Q: The target is a cyclin N-terminal domain-containing protein from Basidiobolus meristosporus CBS 931.73: MRLWYGVEHQRGHMLEVFCDRVLAWCETSPSIIYLAFKYLQRLKQYCPSLSGSAGSEIRILSIALLIAHKYLEDRPFNSRTWSVITGLPAKEIEVMEREFLACIRYQVHVSSGEYHKWKQLIDFHNDQYLQMIPWQYNS

The starting design is an antibody Fv: VH: EVQLQQSGAELVRPGASVKLSCKASGYPFYIHDMHWVKQTPVHGLEWIGAINPNDGKTVYNQKFKGKATLTADISSTTAYMELRSLTSEDSAVYFCISKGMISQTDYWGQGTTLTVSS VL: DIVMTQSPSSLAVSAGEKVTLSCKSSQSLLNSIDGFNYLAWYQQKPGLSPTLLIYWAKYRHSGVPDRFTGSGSGTDFTLTITSVQAEDLAVYYCKQDYDGITFGGGTKLEIK

The predicted pose of the binder on its target:
Amino acid sequence: MRLWYGVEHQRGHMLEVFCDRVLAWCETSPSIIYLAFKYLQRLKQYCPSLSGSAGSEIRILSIALLIAHKYLEDRPFNSRTWSVITGLPAKEIEVMEREFLACIRYQVHVSSGEYHKWKQLIDFHNDQYLQMIPWQYNS
Amino acid sequence: EVQLQQSGAELVRPGASVKLSCKASGYPFYIHDMHWVKQTPVHGLEWIGAINPNDGKTVYNQKFKGKATLTADISSTTAYMELRSLTSEDSAVYFCISKGMISQTDYWGQGTTLTVSS
Amino acid sequence: DIVMTQSPSSLAVSAGEKVTLSCKSSQSLLNSIDGFNYLAWYQQKPGLSPTLLIYWAKYRHSGVPDRFTGSGSGTDFTLTITSVQAEDLAVYYCKQDYDGITFGGGTKLEIK
């Protein structure tokens, strides 16, 4: 991300904030990342093709992370915090979250067994889950 | 394909109400919001409001609160807009618009012409 | 409410000419956090419904010919059509969805 600083300075400032948050979770709370990717898998499974624009992957991932954070955290970030992280208006995030949840039929629970099987699959491929584009990720 | 088939042209008298329909096909109806827009030569395109078919929540342009009521029926994949207390100012073409969750792409119906005349 | 002002209200050009359409907003549409301008351009051919041409000021919607180019940032936006064709006869609208949804008044493009 910092390598892009000179080229994507306007976007890189906000994208840098988002990516720094995600990278911190990779070290301190990786379950948020694994769960967000599981939600992206469910999204593709239940709601075929919501992708379209060049920026939609980041917004889709942002909403998946939001849902995973709410599921796992005692004190989840409020809409204002997510607006700062993603650059999306809070009302836009609310609409996007509702649409996302409807797409996955509100199935936000992931059992312990399912979670660990999912984690093993990701760890086995040695993938950087932060580098996966949601619409390319399906298994 | 996403298709939005709107109801046919309406000719109504002042003071009446009318209910316009928008039948969606080609996508899971509940994953998109349905928007409505008014078009006149004088004012161009004006956003009326939107409905989420999953929970029936609505958002209205303040200008159209009390004039327009939006509803949706998931089982028939149809959205409706009722316009009440019609006047000649309500004569317009009305479009329904299906808007995707993440995509900036939207789909427009063919439009319904409403004429309010004595 | 964010007011969207389009100019000119109408114009006529010969096929093959370059056209530039203006859209100005009463407030900036640039989201400094994600870097996107929340502005879209629509084309409405006679007797048809509007169709999306450009989103976030500069991104062409799928299937839109590359002769259509969106540019600008903040409050000043431009739609450019390089080498206008007969089929481009339409009214062109800009729309903001930064705060609420409002449309410009439209620009009518005629081909001589």

How does it sit?

A: Every structure and outcome here is predicted rather than measured. Numbering runs sequentially along each chain. In CDR-H3, heavy-chain M101 and I102 rest against target E99, F100 and I60, while heavy-chain D55 in CDR-H2 forms a salt bridge with target R98. Light-chain CDR-L1 lies across target M14 and the stretch around G87, and light-chain W56 in CDR-L2 covers target G55 and R59.

Q: What does light-chain Y38F do?

A: It ties with the start in silico. This CDR-L1 tyrosine leans on target P89. The variant, lacking only the hydroxyl, cannot be placed reliably, so its contacts offer no explanation.

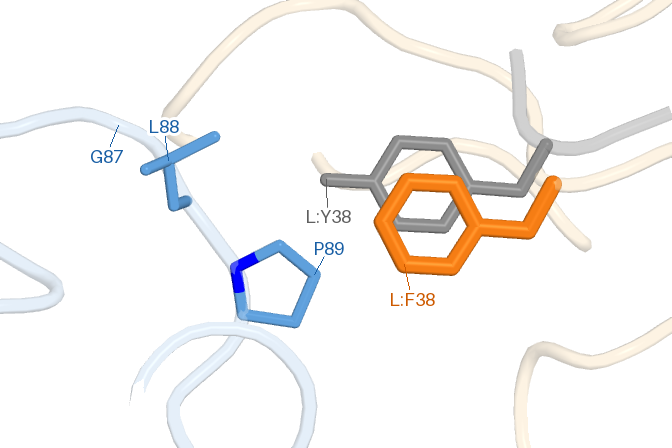
Light-chain Y38F, with the old side chain gray, the new one orange, and target G87, L88 and P89 blue. These views use one predicted model apiece and draw its polar contacts as dashes; the description keeps to bonds found in a majority of the models.

Q: And heavy-chain D55Q?

A: Computed performance is about the same. The neutral glutamine gives up the salt bridge and only grazes target R98 and Y106. The antibody shifts and sheds some CDR-L1 contacts, yet keeps pace, suggesting that this bridge is dispensable.

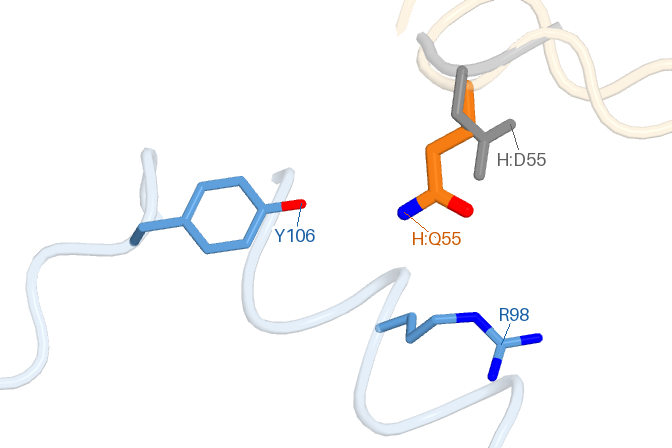
Heavy-chain D55Q near target R98 and Y106, with the old binder laid onto the new pose.

Q: What about heavy-chain N54L + M101L?

A: That design underperforms the start in silico. Originally, heavy-chain N54 in CDR-H2 just brushes target A102, while heavy-chain M101 contacts target E99 and F100, its backbone hydrogen-bonding to E99. The variant's placement is uncertain, and neither replacement can be blamed alone.

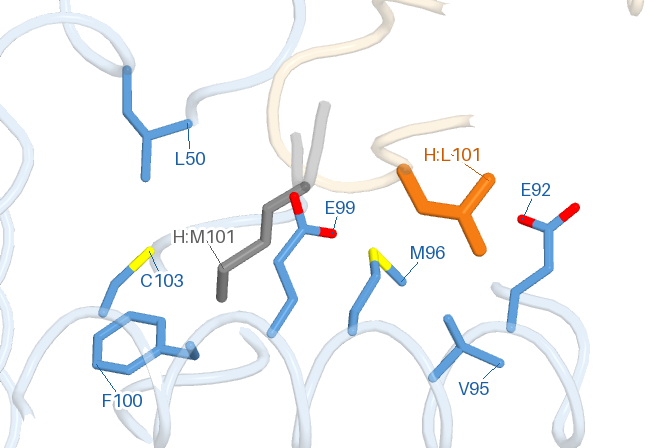
Heavy-chain M101L among target V95, M96, E99 and F100.

Q: How does heavy-chain I102L fare?

A: It comes out level in silico. Leucine keeps the contact with target I60, reaches target M96, and makes backbone hydrogen bonds to target R59 and E99. CDR-L1 gains contacts too, while the salt bridge to target R98 disappears. The start remains the running best.

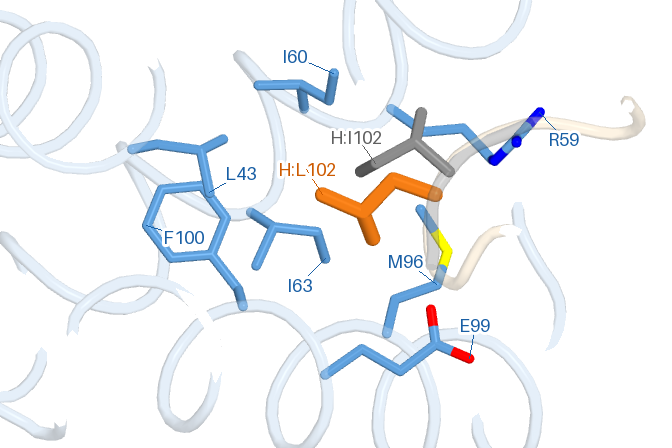
Heavy-chain I102L beside target R59, I60, M96 and E99.

Q: And light-chain G35V?

A: There is little to separate it from the start in silico. Valine gives this CDR-L1 position a side chain to set against target R11, which glycine hardly reaches. However, the pose moves, and heavy-chain contacts with target R98 and R105 are lost, perhaps offsetting the gain.

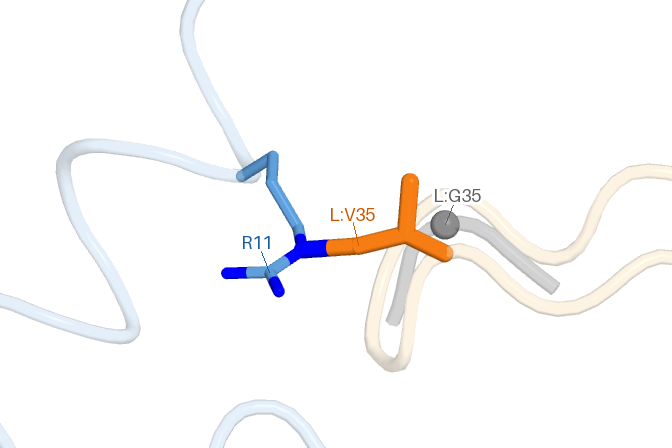
Light-chain G35V near target R11, with the old binder laid onto the new pose.

Q: What happens with light-chain D34L?

A: It outperforms the start by a wide margin in silico and becomes the running best. The CDR-L1 aspartate lies against target M14 and G87, whereas leucine nestles among target F18, I58, T86 and L88. This largely hydrophobic patch probably suits a nonpolar side chain much better than a charge, which is costly to bury. The antibody also resettles: heavy-chain D55 loses its salt bridge, and CDR-H1 trades contacts with target C103 and R105 for new ones with target R98, E99 and A102.

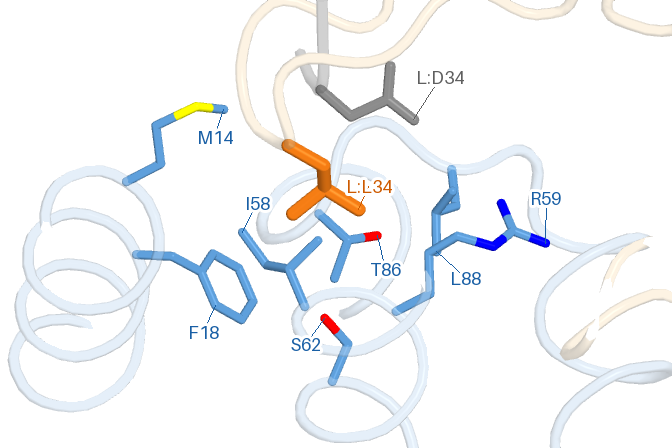
Light-chain D34L with target M14, F18, I58, T86 and L88.

Q: On that background, what does light-chain N31R do?

A: In silico, it underperforms the running best. The CDR-L1 asparagine hydrogen-bonds to the backbone of target T86 and G87. The longer arginine lies against target P89 instead, and light-chain I33 leaves target F18 and R21. The short amide seems to hold the loop in place.

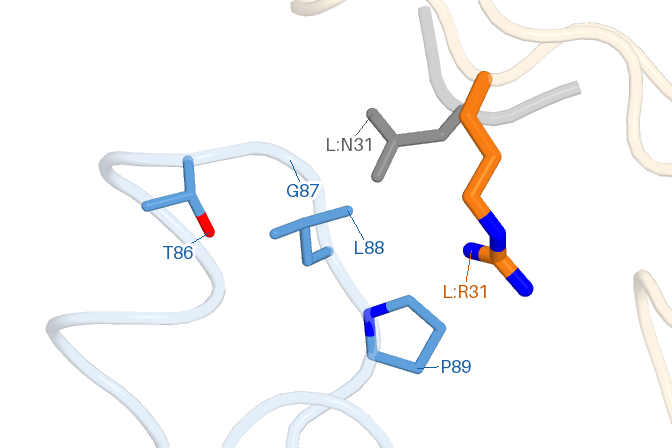
Light-chain N31R beside target T86, G87 and P89.

Q: And light-chain I33W?

A: This design underperforms in silico. Isoleucine fits against target F18, R21 and T86, but tryptophan contacts target G87, and neighboring light-chain N31 loses its hydrogen bond to target T86. The ring is probably too bulky for the isoleucine's niche.

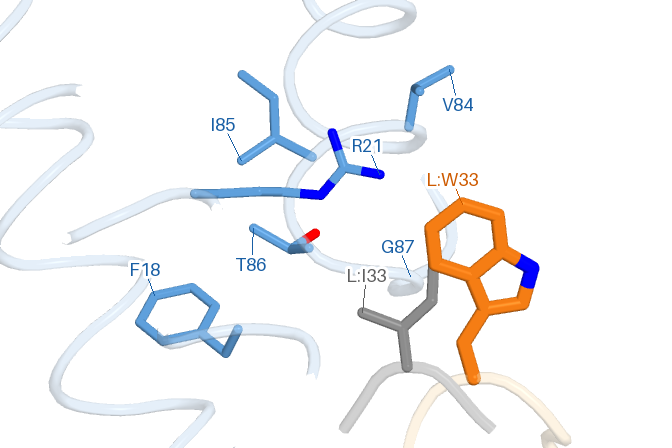
Light-chain I33W with target F18, R21, T86 and G87.

Q: What about heavy-chain S103Q?

A: It roughly matches the running best in silico and is not kept. Both residues touch target L50 from CDR-H3. A backbone hydrogen bond to target S53 gives way to glutamine's bonds with the backbone of target S49 and L50, apparently an even exchange.

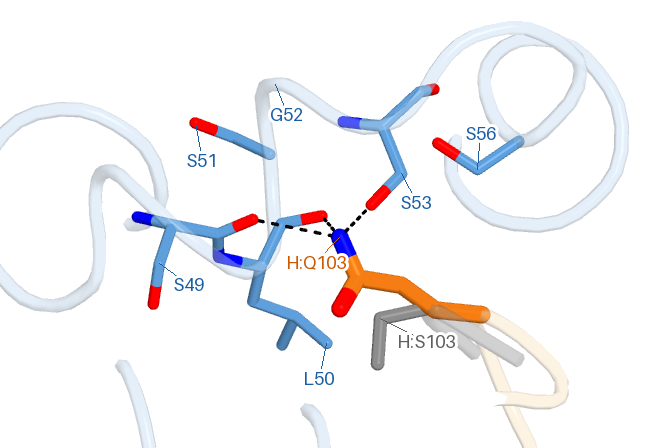
Heavy-chain S103Q near target S49, L50 and S53.

Q: How does heavy-chain G100D + I102L compare?

A: It underperforms severely in silico. In the running best, heavy-chain I102 sits among target L50, I60, M96, E99 and F100, and heavy-chain G100 skims target E99. No dependable pose emerges for the variant. Aspartate might repel that glutamate or strain the loop, but leucine could also contribute, since its earlier tie comes from a different pose.

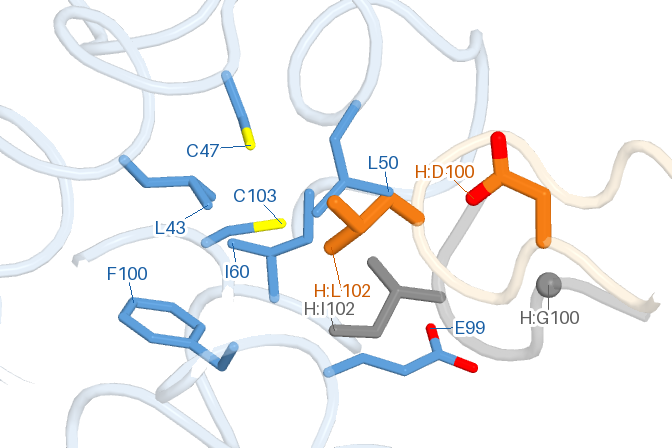
Heavy-chain G100D + I102L laid onto the earlier design's pose, near target L50, I60, E99 and F100.

Q: And heavy-chain N52D + light-chain W56D?

A: The pair outperforms the running best in silico, and both are carried forward. In CDR-H2, asparagine's hydrogen bond to target R98 becomes salt bridges with target K91 and R98, although heavy-chain D33 loses its own bridge to that arginine. In CDR-L2, tryptophan's contact with target G55, S56 and R59 becomes a salt bridge with R59. Matching these positive charges plausibly helps, though the credit cannot be divided.

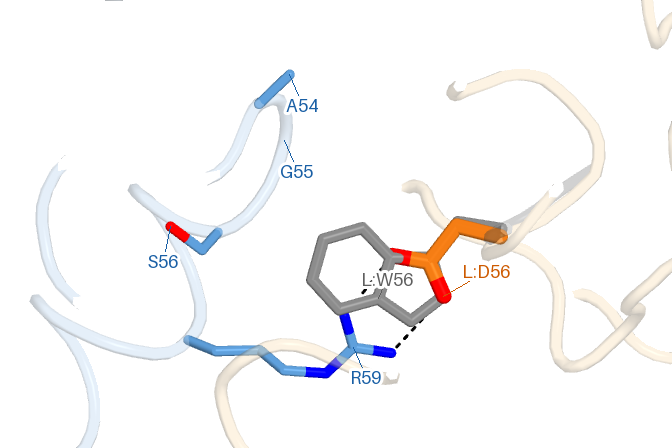
Light-chain W56D beside target G55, S56 and R59.

Q: What comes of light-chain N31D + D56W?

A: It underperforms the new running best in silico. The restored tryptophan regains its old contacts at the expense of the salt bridge to target R59. Light-chain D31, lacking asparagine's side-chain hydrogen-bond donor, loses the bonds to target T86 and G87, and the pose shifts. Either replacement could be responsible.

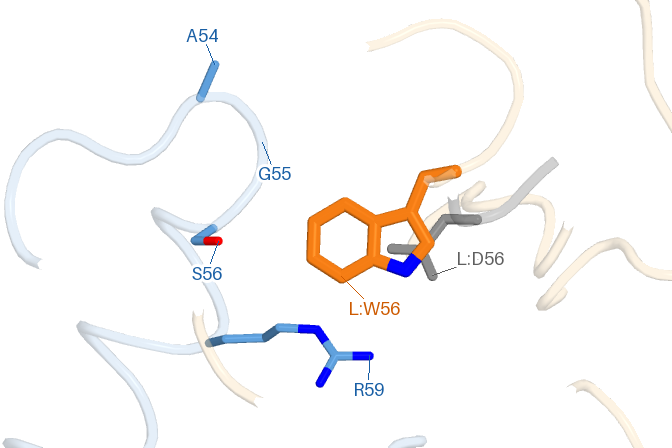
Light-chain D56W beside target G55, S56 and R59.

Q: What about heavy-chain H32D?

A: In silico it outperforms the running best and takes its place. The CDR-H1 histidine hydrogen-bonds to target E99. Aspartate still touches that glutamate but brings like charges together, so the local contacts do not explain the gain. Heavy-chain I102 acquires a backbone hydrogen bond to target R59, which may point to an indirect benefit.

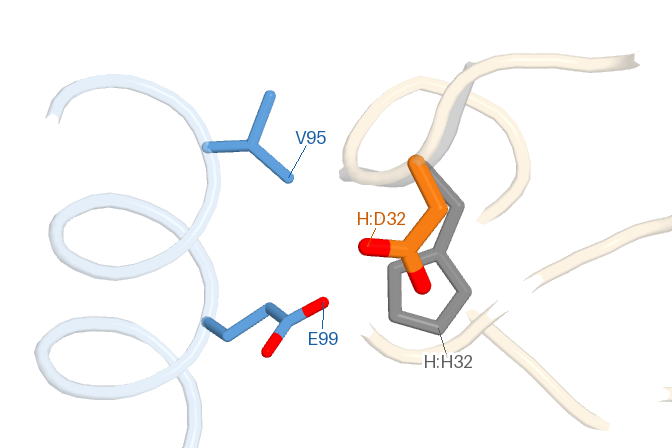
Heavy-chain H32D near target V95 and E99.

Q: And heavy-chain D32Y?

A: Tyrosine underperforms aspartate in silico. It restores a hydrogen bond to target E99, and heavy-chain D33 regains its bridge to target R98, but the bond between heavy-chain I102 and target R59 goes. As both histidine and tyrosine trail aspartate, a smaller side chain may let CDR-H3 seat better.

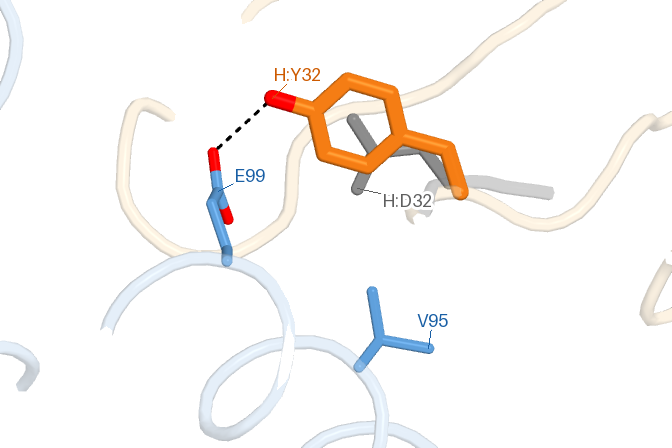
Heavy-chain D32Y near target V95 and E99.

Q: How does light-chain Y55G + Y59H fare?

A: Against the running best, it underperforms in silico. Light-chain Y55, a framework residue, touches target A54 and hydrogen-bonds to its backbone, whereas glycine makes no lasting contact. In CDR-L2, histidine stays against target A54 and G55 but lacks tyrosine's hydrogen bond to target R11. Heavy-chain I102 also loses its bond to target R59. Any of these losses may matter.

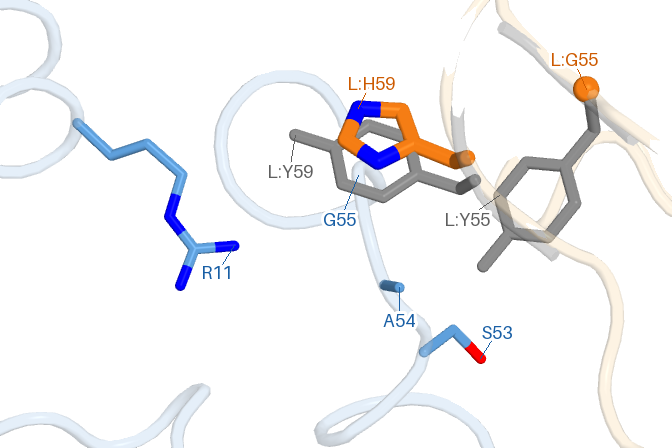
Light-chain Y55G + Y59H with target R11, A54 and G55.

Q: Which design is best overall?

A: The one with heavy-chain H32D + N52D and light-chain D34L + W56D. It far outperforms the start in silico, and its interface is confidently predicted: VH: EVQLQQSGAELVRPGASVKLSCKASGYPFYIDDMHWVKQTPVHGLEWIGAIDPNDGKTVYNQKFKGKATLTADISSTTAYMELRSLTSEDSAVYFCISKGMISQTDYWGQGTTLTVSS VL: DIVMTQSPSSLAVSAGEKVTLSCKSSQSLLNSILGFNYLAWYQQKPGLSPTLLIYDAKYRHSGVPDRFTGSGSGTDFTLTITSVQAEDLAVYYCKQDYDGITFGGGTKLEIK

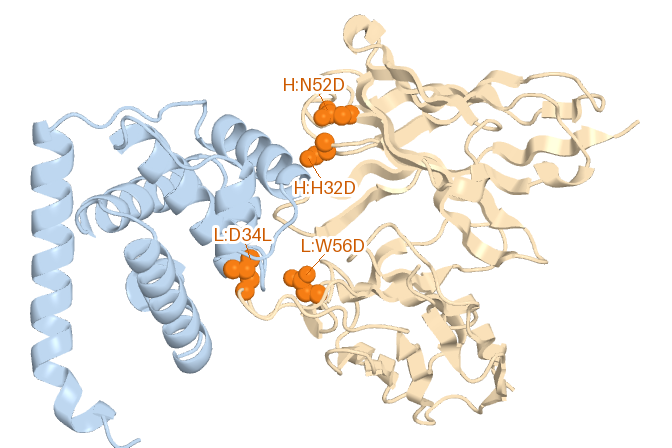
The whole final complex, with the target pale blue, the binder pale orange, and side chains that differ from the start as orange spheres.

Q: What does this target want from a binder?

A: The predictions favor aliphatic side chains at two patches. Light-chain I33 and L34 cover the area around target F18, T86 and L88, with the leucine giving the clearest gain. Heavy-chain M101 and I102 occupy the area around target I60, M96 and F100, their backbones bonding to target E99.

Around these, the predictions favor aspartates at heavy-chain 52 and light-chain 56, introduced together, facing target K91, R98 and R59. They also favor aspartate over histidine or tyrosine at heavy-chain 32, a short amide at light-chain 31 to bond with the target backbone, and keeping the tyrosine pair at light-chain 55 and 59.

They argue against aspartate at light-chain 34, a bulky ring at light-chain 33, arginine at light-chain 31, and the paired replacements that disturb heavy-chain 100 to 102.